# Substitutions in a nanobody against a Rho-binding antiterminator

A histidine on a β-strand is the most distinctive residue of this site on the Rho-binding antiterminator of Pseudoteredinibacter isoporae, since its ring offers both a flat packing surface and hydrogen-bonding nitrogens. All structures here are modelled, and the effects on binding are computed estimates that no experiment has tested.

Target sequence: MLSCQIYDVLELCCIYHLAIKVELESGQCVHGVPSDLGKDHSGDEILEILLHAVPSKTKHAIKLSQIVSIEALVQNPHFDKVEFLPENKK

Starting nanobody: QVQLVESGGGLVQAGGSLRLSCAASGSISSIALMGWYRQAPGKQREVVATSLDEDETHYADSVKGRFTISRDNDKNTVDLQMNNLKPEDTADYYCRADVDVSGNRYSEYWGQGTQVTVSS

This is the structural model for those sequences.
């Protein structure tokens, strides 16, 4: 379960279309513009994000439980980088 | 394994223009992000402009309309055209690239910086 502060940051990213770097538990990093928060067909919470890959943007769903951190790639008044602490993922 | 080389800094009068250039070289599988950051004396480093791909760019509010980022994925270069420069643009400018060397992981690489001084 993620803290309310983390949910608020994710919602702001979606509302303001803030470009972010997402670090996953696998060590993988993805770059893109979030579009929505939701749940997949199994009920897992997801971030919908337009990922940038050559040649074009593609829409992906990232399970929130897999995220280690997000970094803002655009100047904004809300955050620079947010770590998803282990206790916030219980 | 990856080096970023910056060029184009210098001294310019207010209202003038400079073009910064950055080239990434080394063991590169792909590059997700290229961008320009700056740090003025006594301030934190801040994002100036980023390119997630050739057609997805983002700018700090203070530079919108004056600065243009451009990226060439064939040459692995990113340029920053800076027009109508102001004294508050004075800073060390750093190139950043998030590079995938070994597949499926992007690491941050930074240039050594290039100084831009805008005199009034």
């Amino acid at each position: 379960m993620l803290s309310c502060q983390i949910y608020d940051v994710l919602e702001l990213c979606c509302i303001y279309h803030l470009a972010i770097k997402v670090e996953l538990e696998s060590g993988q990093c993805v770059h893109g513009v979030p579009s929505d928060l939701g749940k997949d067909h199994s009920g897992d919470e997801i971030l919908e994000i337009l990922l940038h890959a050559v040649p074009s943007k593609t829409k992906h769903a990232i399970k929130l439980s897999q995220i280690v951190s997000i970094e803002a790639l655009v100047q904004n008044p809300h955050f620079d980088k947010v770590e998803f602490l282990p206790e916030n993922k219980k | 394994q990856v080096q970023l080389v910056e060029s184009g800094g210098g001294l310019v009068q207010a209202g003038g223009s400079l073009r910064l250039s950055c080239a990434a070289s080394g063991s590169i599988s792909s590059i997700a992000l290229m961008g320009w950051y700056r740090q003025a004396p006594g301030k934190q480093r801040e994002v100036v402009a980023t390119s997630l791909d050739e057609d997805e760019t983002h700018y700090a509010d203070s530079v919108k309309g004056r600065f243009t980022i451009s990226r060439d994925n064939d040459k692995n270069t990113v340029d920053l055209q800076m027009n109508n420069l102001k004294p508050e643009d004075t800073a060390d400018y750093y190139c950043r690239a998030d590079v995938d060397v070994s597949g499926n992981r992007y690491s941050e690489y930074w240039g050594q910086g290039t100084q831009v001084t805008v005199s009034s």

Numbering is sequential along each chain, not by an antibody scheme. Initially, target His31 meets all three binding loops: Ala32 of CDR1, Leu52 of CDR2, and Asp98 and Tyr106 of CDR3. Binder Asp98 and Glu108 form salt bridges with target Lys21, while binder Arg96 pairs with target Glu71. Each step modifies the running best and is compared with it.

## Step 1: L33F and G103I

With L33F and G103I, the design ranks better, and both are kept. In CDR1, Leu33 rests against target Leu73, whereas Phe33 also reaches target His31. Binder position 103 has no stable contact before or after. The broader aromatic surface is a plausible cause, although neither substitution is tested alone.

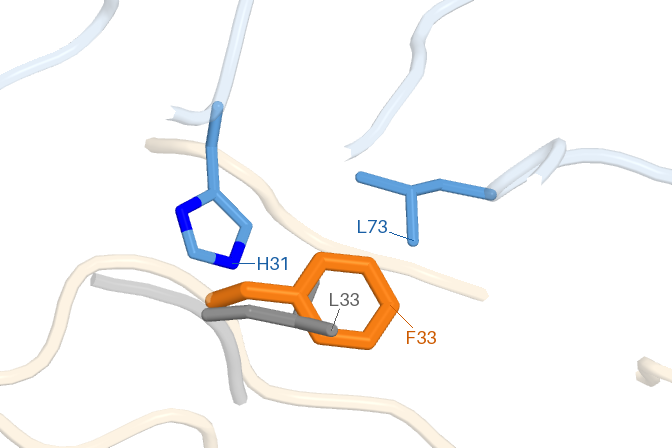
L33F beside target His31 and Leu73, with the old side chain in gray, the new one in orange and target residues in blue. Here and below, any dashes link polar atoms that lie close in one sampled model; the discussion ignores those that don't recur across predictions.

## Step 2: F33W and D98Y

The predicted effect of F33W with D98Y is strongly negative. The variant cannot be placed reliably, so its contacts are unknown. Tryptophan may crowd the space by target His31 and Leu73, and tyrosine lacks the charge with which binder Asp98 engages target Lys21. Both are discarded.

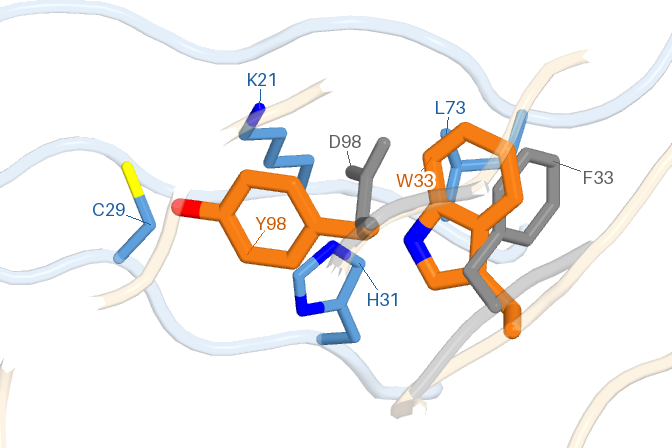
D98Y and F33W, superposed on the earlier pose, with target Lys21, Cys29, His31 and Leu73.

## Step 3: D98Y and E108K

Pairing D98Y with E108K ranks far worse, leaving the running best unchanged. No dependable binding geometry emerges. Both CDR3 carboxylates that paired with target Lys21 are gone, and one gives way to a positive charge, so attraction has probably turned into repulsion.

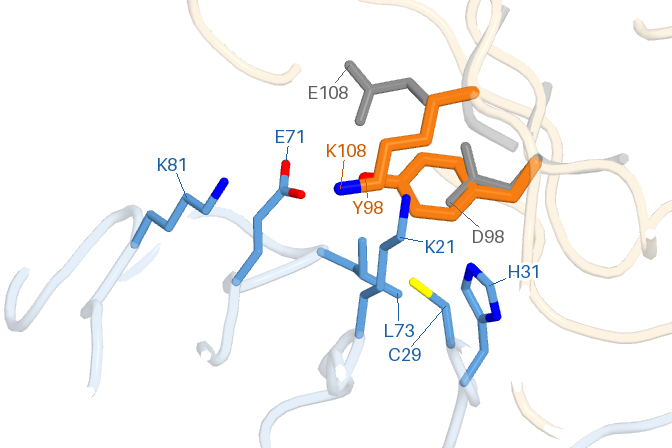
D98Y and E108K, overlaid on the earlier pose, among target Lys21, Cys29, His31, Glu71, Leu73 and Lys81.

## Step 4: V101S

V101S makes the modelled interaction stronger and is carried forward. Neither valine nor serine at this CDR3 position touches the target consistently, and binder Asp53 loses a salt bridge to target Lys57. The contacts do not explain the gain.

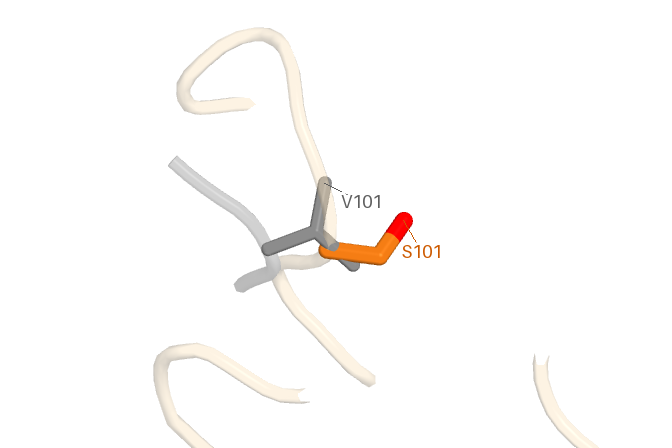
V101S, with no target residue near enough to be drawn.

## Step 5: A32S, L52I, R96V and Y106F

Together, A32S, L52I, R96V and Y106F rank far worse and are dropped. Beforehand, binder Ala32 and Tyr106 lie against target His31, and binder Leu52 against target Gly32 and His52; afterwards, the placement is uncertain. Valine cannot reproduce the salt bridge from Arg96 to target Glu71, but any of the four substitutions may contribute.

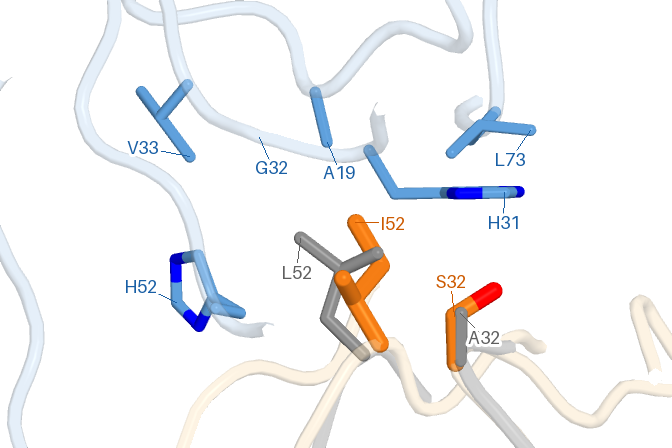
L52I and A32S, superposed on the earlier pose, with target Ala19, His31, Gly32, Val33, His52 and Leu73.

## Step 6: F33Y

F33Y alone has a negative predicted effect, so Phe33 stays. Tyrosine still touches target Leu73 and adds a hydrogen bond to its backbone, but it loses target His31, while binder Leu52 parts from target Gly32. Accommodating the hydroxyl apparently costs more than its hydrogen bond returns.

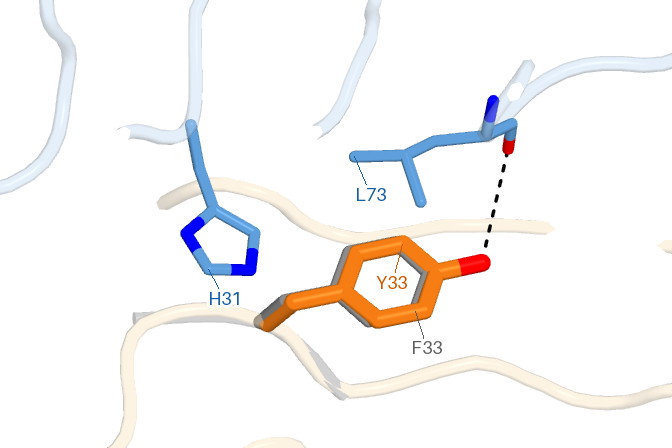
F33Y next to target His31 and Leu73.

## Step 7: V99Q and N104G

The modelled interaction gets weaker with V99Q and N104G, and the pair is set aside. Neither CDR3 position holds a steady contact in either form, suggesting an indirect effect on the loop. Binder Tyr106 gains packing and a hydrogen bond with target Lys21, but Asp98 loses its salt bridge to that lysine, and binder Arg105 leaves target Ser26 and Gly27.

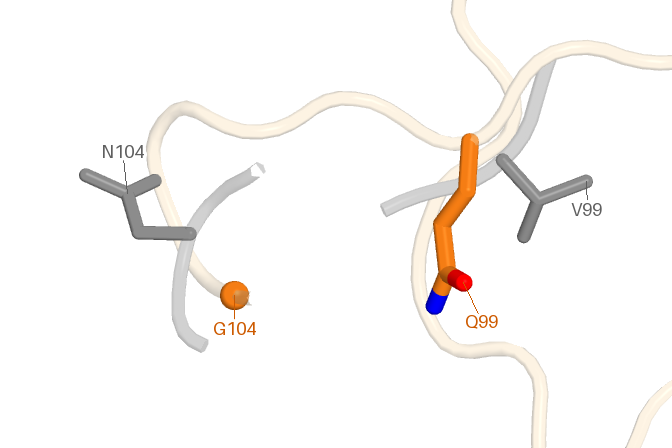
N104G and V99Q, with no target residue within drawing range.

## Step 8: T57I, V99Q, Y106S and S107G

The combination of T57I, V99Q, Y106S and S107G ranks far better and becomes the running best. Binder Ser106 gives up the tyrosine's packing on target His31, which Gln99 only grazes; binder positions 57 in CDR2 and 107 in CDR3 still have no regular partner.

The nanobody shifts, however. Its Ser102 forms a backbone hydrogen bond with target Cys29, and its Asp100 and Ile103 meet target Ala53 and Gln28, respectively. In exchange, binder Ala32 leaves target His31, and hydrogen bonds to target His52 and Ser26 disappear. Smaller residues at 106 and 107 may let CDR3 settle along the target strand, though no substitution is isolated.

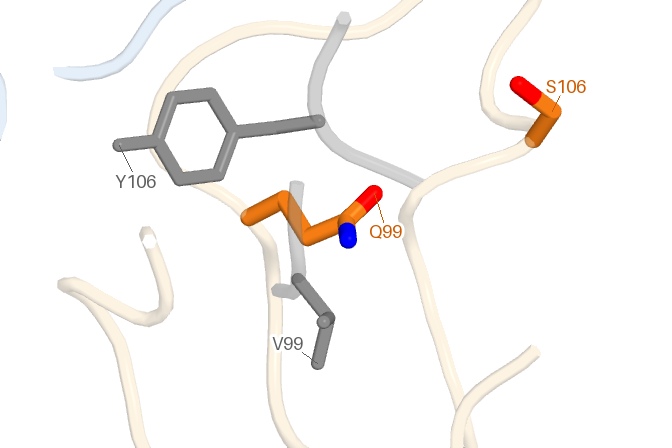
Y106S and V99Q, with the old binder overlaid on the new pose and no target residue close enough to draw.

## Step 9: F33W

On its own, F33W has a strongly negative predicted effect and is rejected. Binder Phe33 sits against target Leu73, whereas the tryptophan variant finds no convincing placement. The indole is probably too large here, which could also account for step 2.

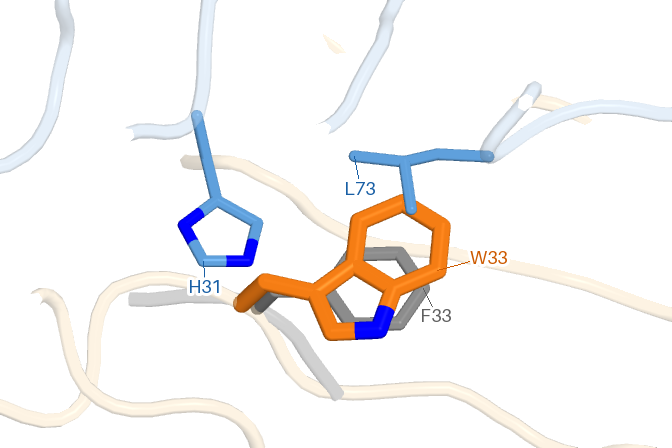
F33W with target His31 and Leu73.

## Step 10: D98E

D98E makes the modelled interaction much weaker, and Asp98 is retained. Glutamate preserves the salt bridge to target Lys21 and the hydrogen bond to target His31. Further along CDR3, however, Ser102 and Asn104 lose their backbone bonds to target Cys29 and Gly27, and Ile103 leaves target Gln28. One extra methylene seems enough to displace the loop.

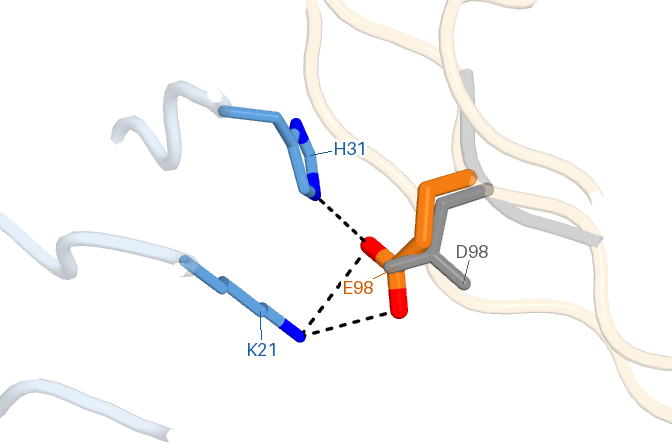
D98E beside target Lys21 and His31.

## Step 11: E108D

E108D ranks far worse, so Glu108 remains. The shorter acid still pairs with target Lys21 and no longer lies close to the like charge of target Glu71. Yet the same CDR3 contacts with target Gly27, Gln28 and Cys29 vanish, despite new ones at target His31 and Lys21. Side-chain length here may help set the loop's position.

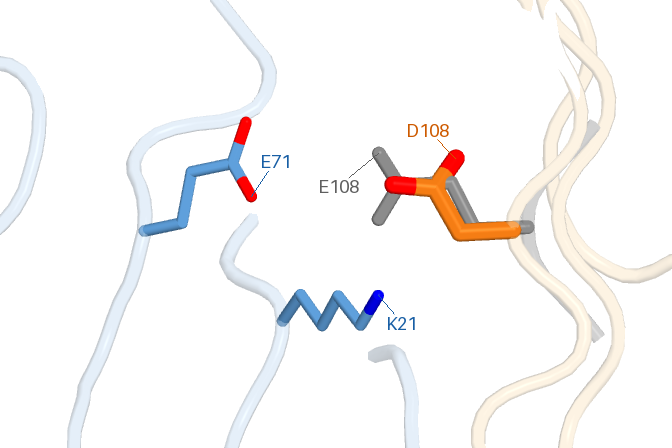
E108D with target Lys21 and Glu71.

## Step 12: S30G, S101G and N104G

For S30G, S101G and N104G, the predicted effect is positive, and all three are kept. Binder Ser101 had a hydrogen bond to target Gln28; Gly101 bonds through its backbone to both Gln28 and the main chain of target Cys29. Binder position 30 loses a marginal touch on target Val54, and position 104 its backbone bond to target Gly27.

Binder Ser102 and Ile103 also release the strand, but Asp100 gains target Val30 and the His31 backbone, and binder Phe33 regains that histidine. Glycine's conformational freedom plausibly permits this rearrangement.

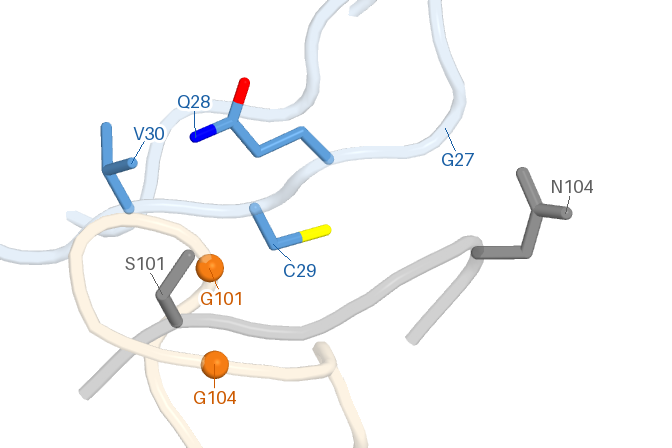
S101G and N104G alongside target Gly27, Gln28, Cys29 and Val30.

## Step 13: H58K, G101V and S106I

Introducing H58K, G101V and S106I gives a design that ranks far worse and is discarded. Its binding mode is unresolved. In the running best, CDR2 His58 touches target Val74, while binder Gly101 and Ser106 bond to the backbone of target Cys29. Branched side chains may obstruct that close approach, and isoleucine has no hydroxyl to offer.

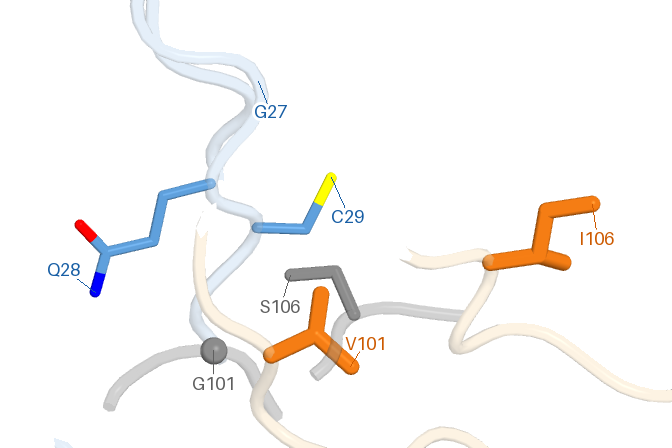
G101V and S106I near target Gly27, Gln28 and Cys29.

## Step 14: L52I and I103M

L52I with I103M weakens the modelled interaction, and neither is kept. Binder Ile52 maintains contact with target His31 and His52 but trades target Gly32 for Leu73. Met103 loses the isoleucine's packing on target Ala53 and Val54, and the salt bridge from binder Asp53 to target Lys57 also goes. Both substitutions remain hydrophobic, so shape probably matters at one or both positions.

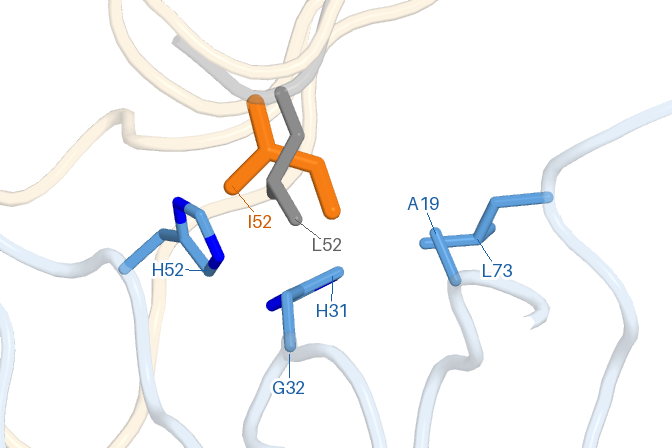
L52I among target Ala19, His31, Gly32, His52 and Leu73.

## Step 15: L52I, D98A, D100Y and S106G

The predicted effect of L52I, D98A, D100Y and S106G is strongly negative, and the running best stands. No trustworthy complex is obtained. Besides reshaping binder position 52, the set removes side chains that bond to target Lys21, His31 and Cys29. Losing this polar network is a likely cause, though the individual costs are unknown.

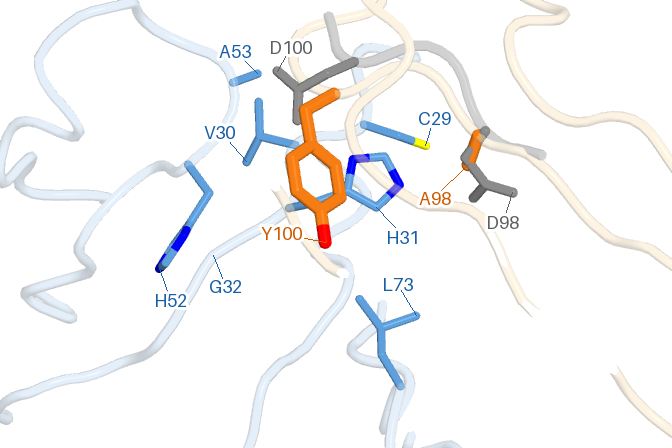
D100Y and D98A, superposed on the earlier pose, with target Cys29, Val30, His31, Gly32, His52, Ala53 and Leu73.

## Step 16: A32Y, F33Y, D100N and G101D

With A32Y, F33Y, D100N and G101D, the modelled interaction gets much weaker, and the set is dropped. The nanobody moves: its position 32 switches from target Ala53 to His52, and its Tyr33 bonds to the backbone of target Leu73 as its Thr50 loses that bond. Binder Asn100 and Asp101 bond to the backbones of target His52 and Val54, replacing bonds to His31, Gln28 and Cys29. These loop contacts appear to be a poor exchange for those on the strand.

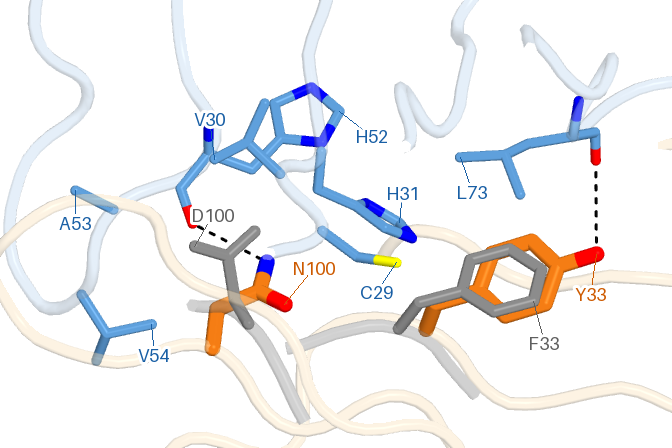
D100N and F33Y with target Cys29, Val30, His31, His52, Ala53, Val54 and Leu73.

## Step 17: G101S and I103S

G101S and I103S together rank worse and are not adopted. Binder Ser101 merely brushes target Gln28 and Cys29, where glycine formed hydrogen bonds, and Ser103 loses the packing on target Ala53 and Val54. Binder Asp100 also stops packing against target Val30 and His31. Reduced backbone freedom and lost hydrophobic surface may both contribute.

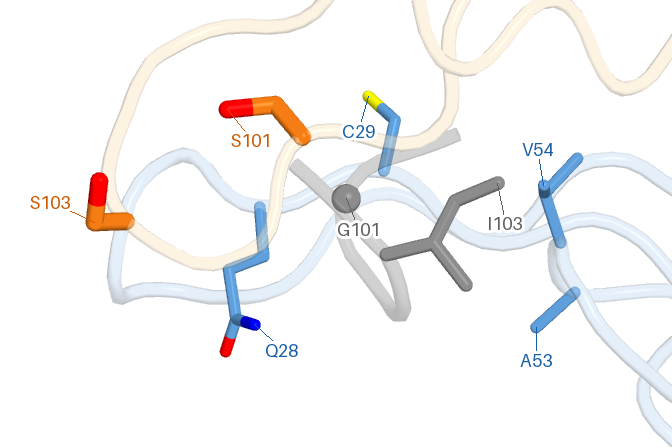
G101S and I103S near target Gln28, Cys29, Ala53 and Val54.

## The resulting design and the target's preferences

The overall best is the design from step 12, which ranks far better than the start and has a confidently predicted interface. It carries S30G, L33F, T57I, V99Q, V101G, G103I, N104G, Y106S and S107G.

Final nanobody: QVQLVESGGGLVQAGGSLRLSCAASGSISGIAFMGWYRQAPGKQREVVATSLDEDEIHYADSVKGRFTISRDNDKNTVDLQMNNLKPEDTADYYCRADQDGSIGRSGEYWGQGTQVTVSS

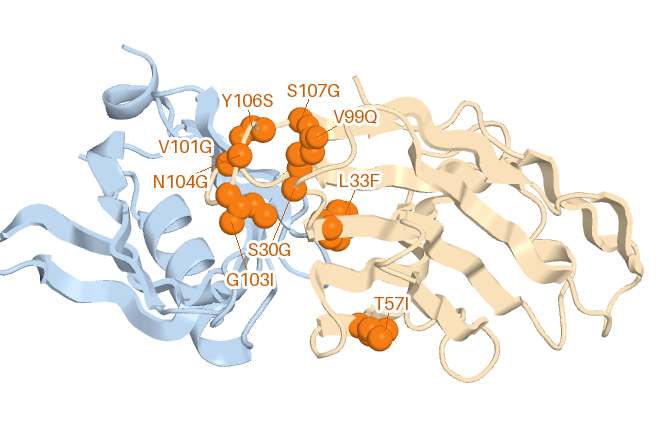
The whole final complex, with the target in pale blue, the binder in pale orange and side chains that differ from the start as orange spheres.

The predictions favor a binder that surrounds target His31 with both packing and polar groups. Binder Phe33 and Leu52 supply the packing, with phenylalanine preferred over tyrosine and especially tryptophan, while Asp98 and Asp100 supply hydrogen bonds. Target Lys21 is best served by acids of particular lengths, aspartate at binder position 98 and glutamate at 108, with Arg96 facing target Glu71. At the margins, binder Asp53 and Asp55 pair with target Lys57, binder Thr50 bonds to target Leu73, and the framework meets target Gln75.

In CDR3, the models favor small residues, Gly101 and Ser106, against the backbone of target Cys29, and hydrophobic Ile103 against target Ala53 and Val54, although these preferences rest mostly on combined substitutions. They disfavor bulk beside the strand, removal of the acids, and even conservative substitutions that preserve a salt bridge while drawing the loop away from the target's backbone.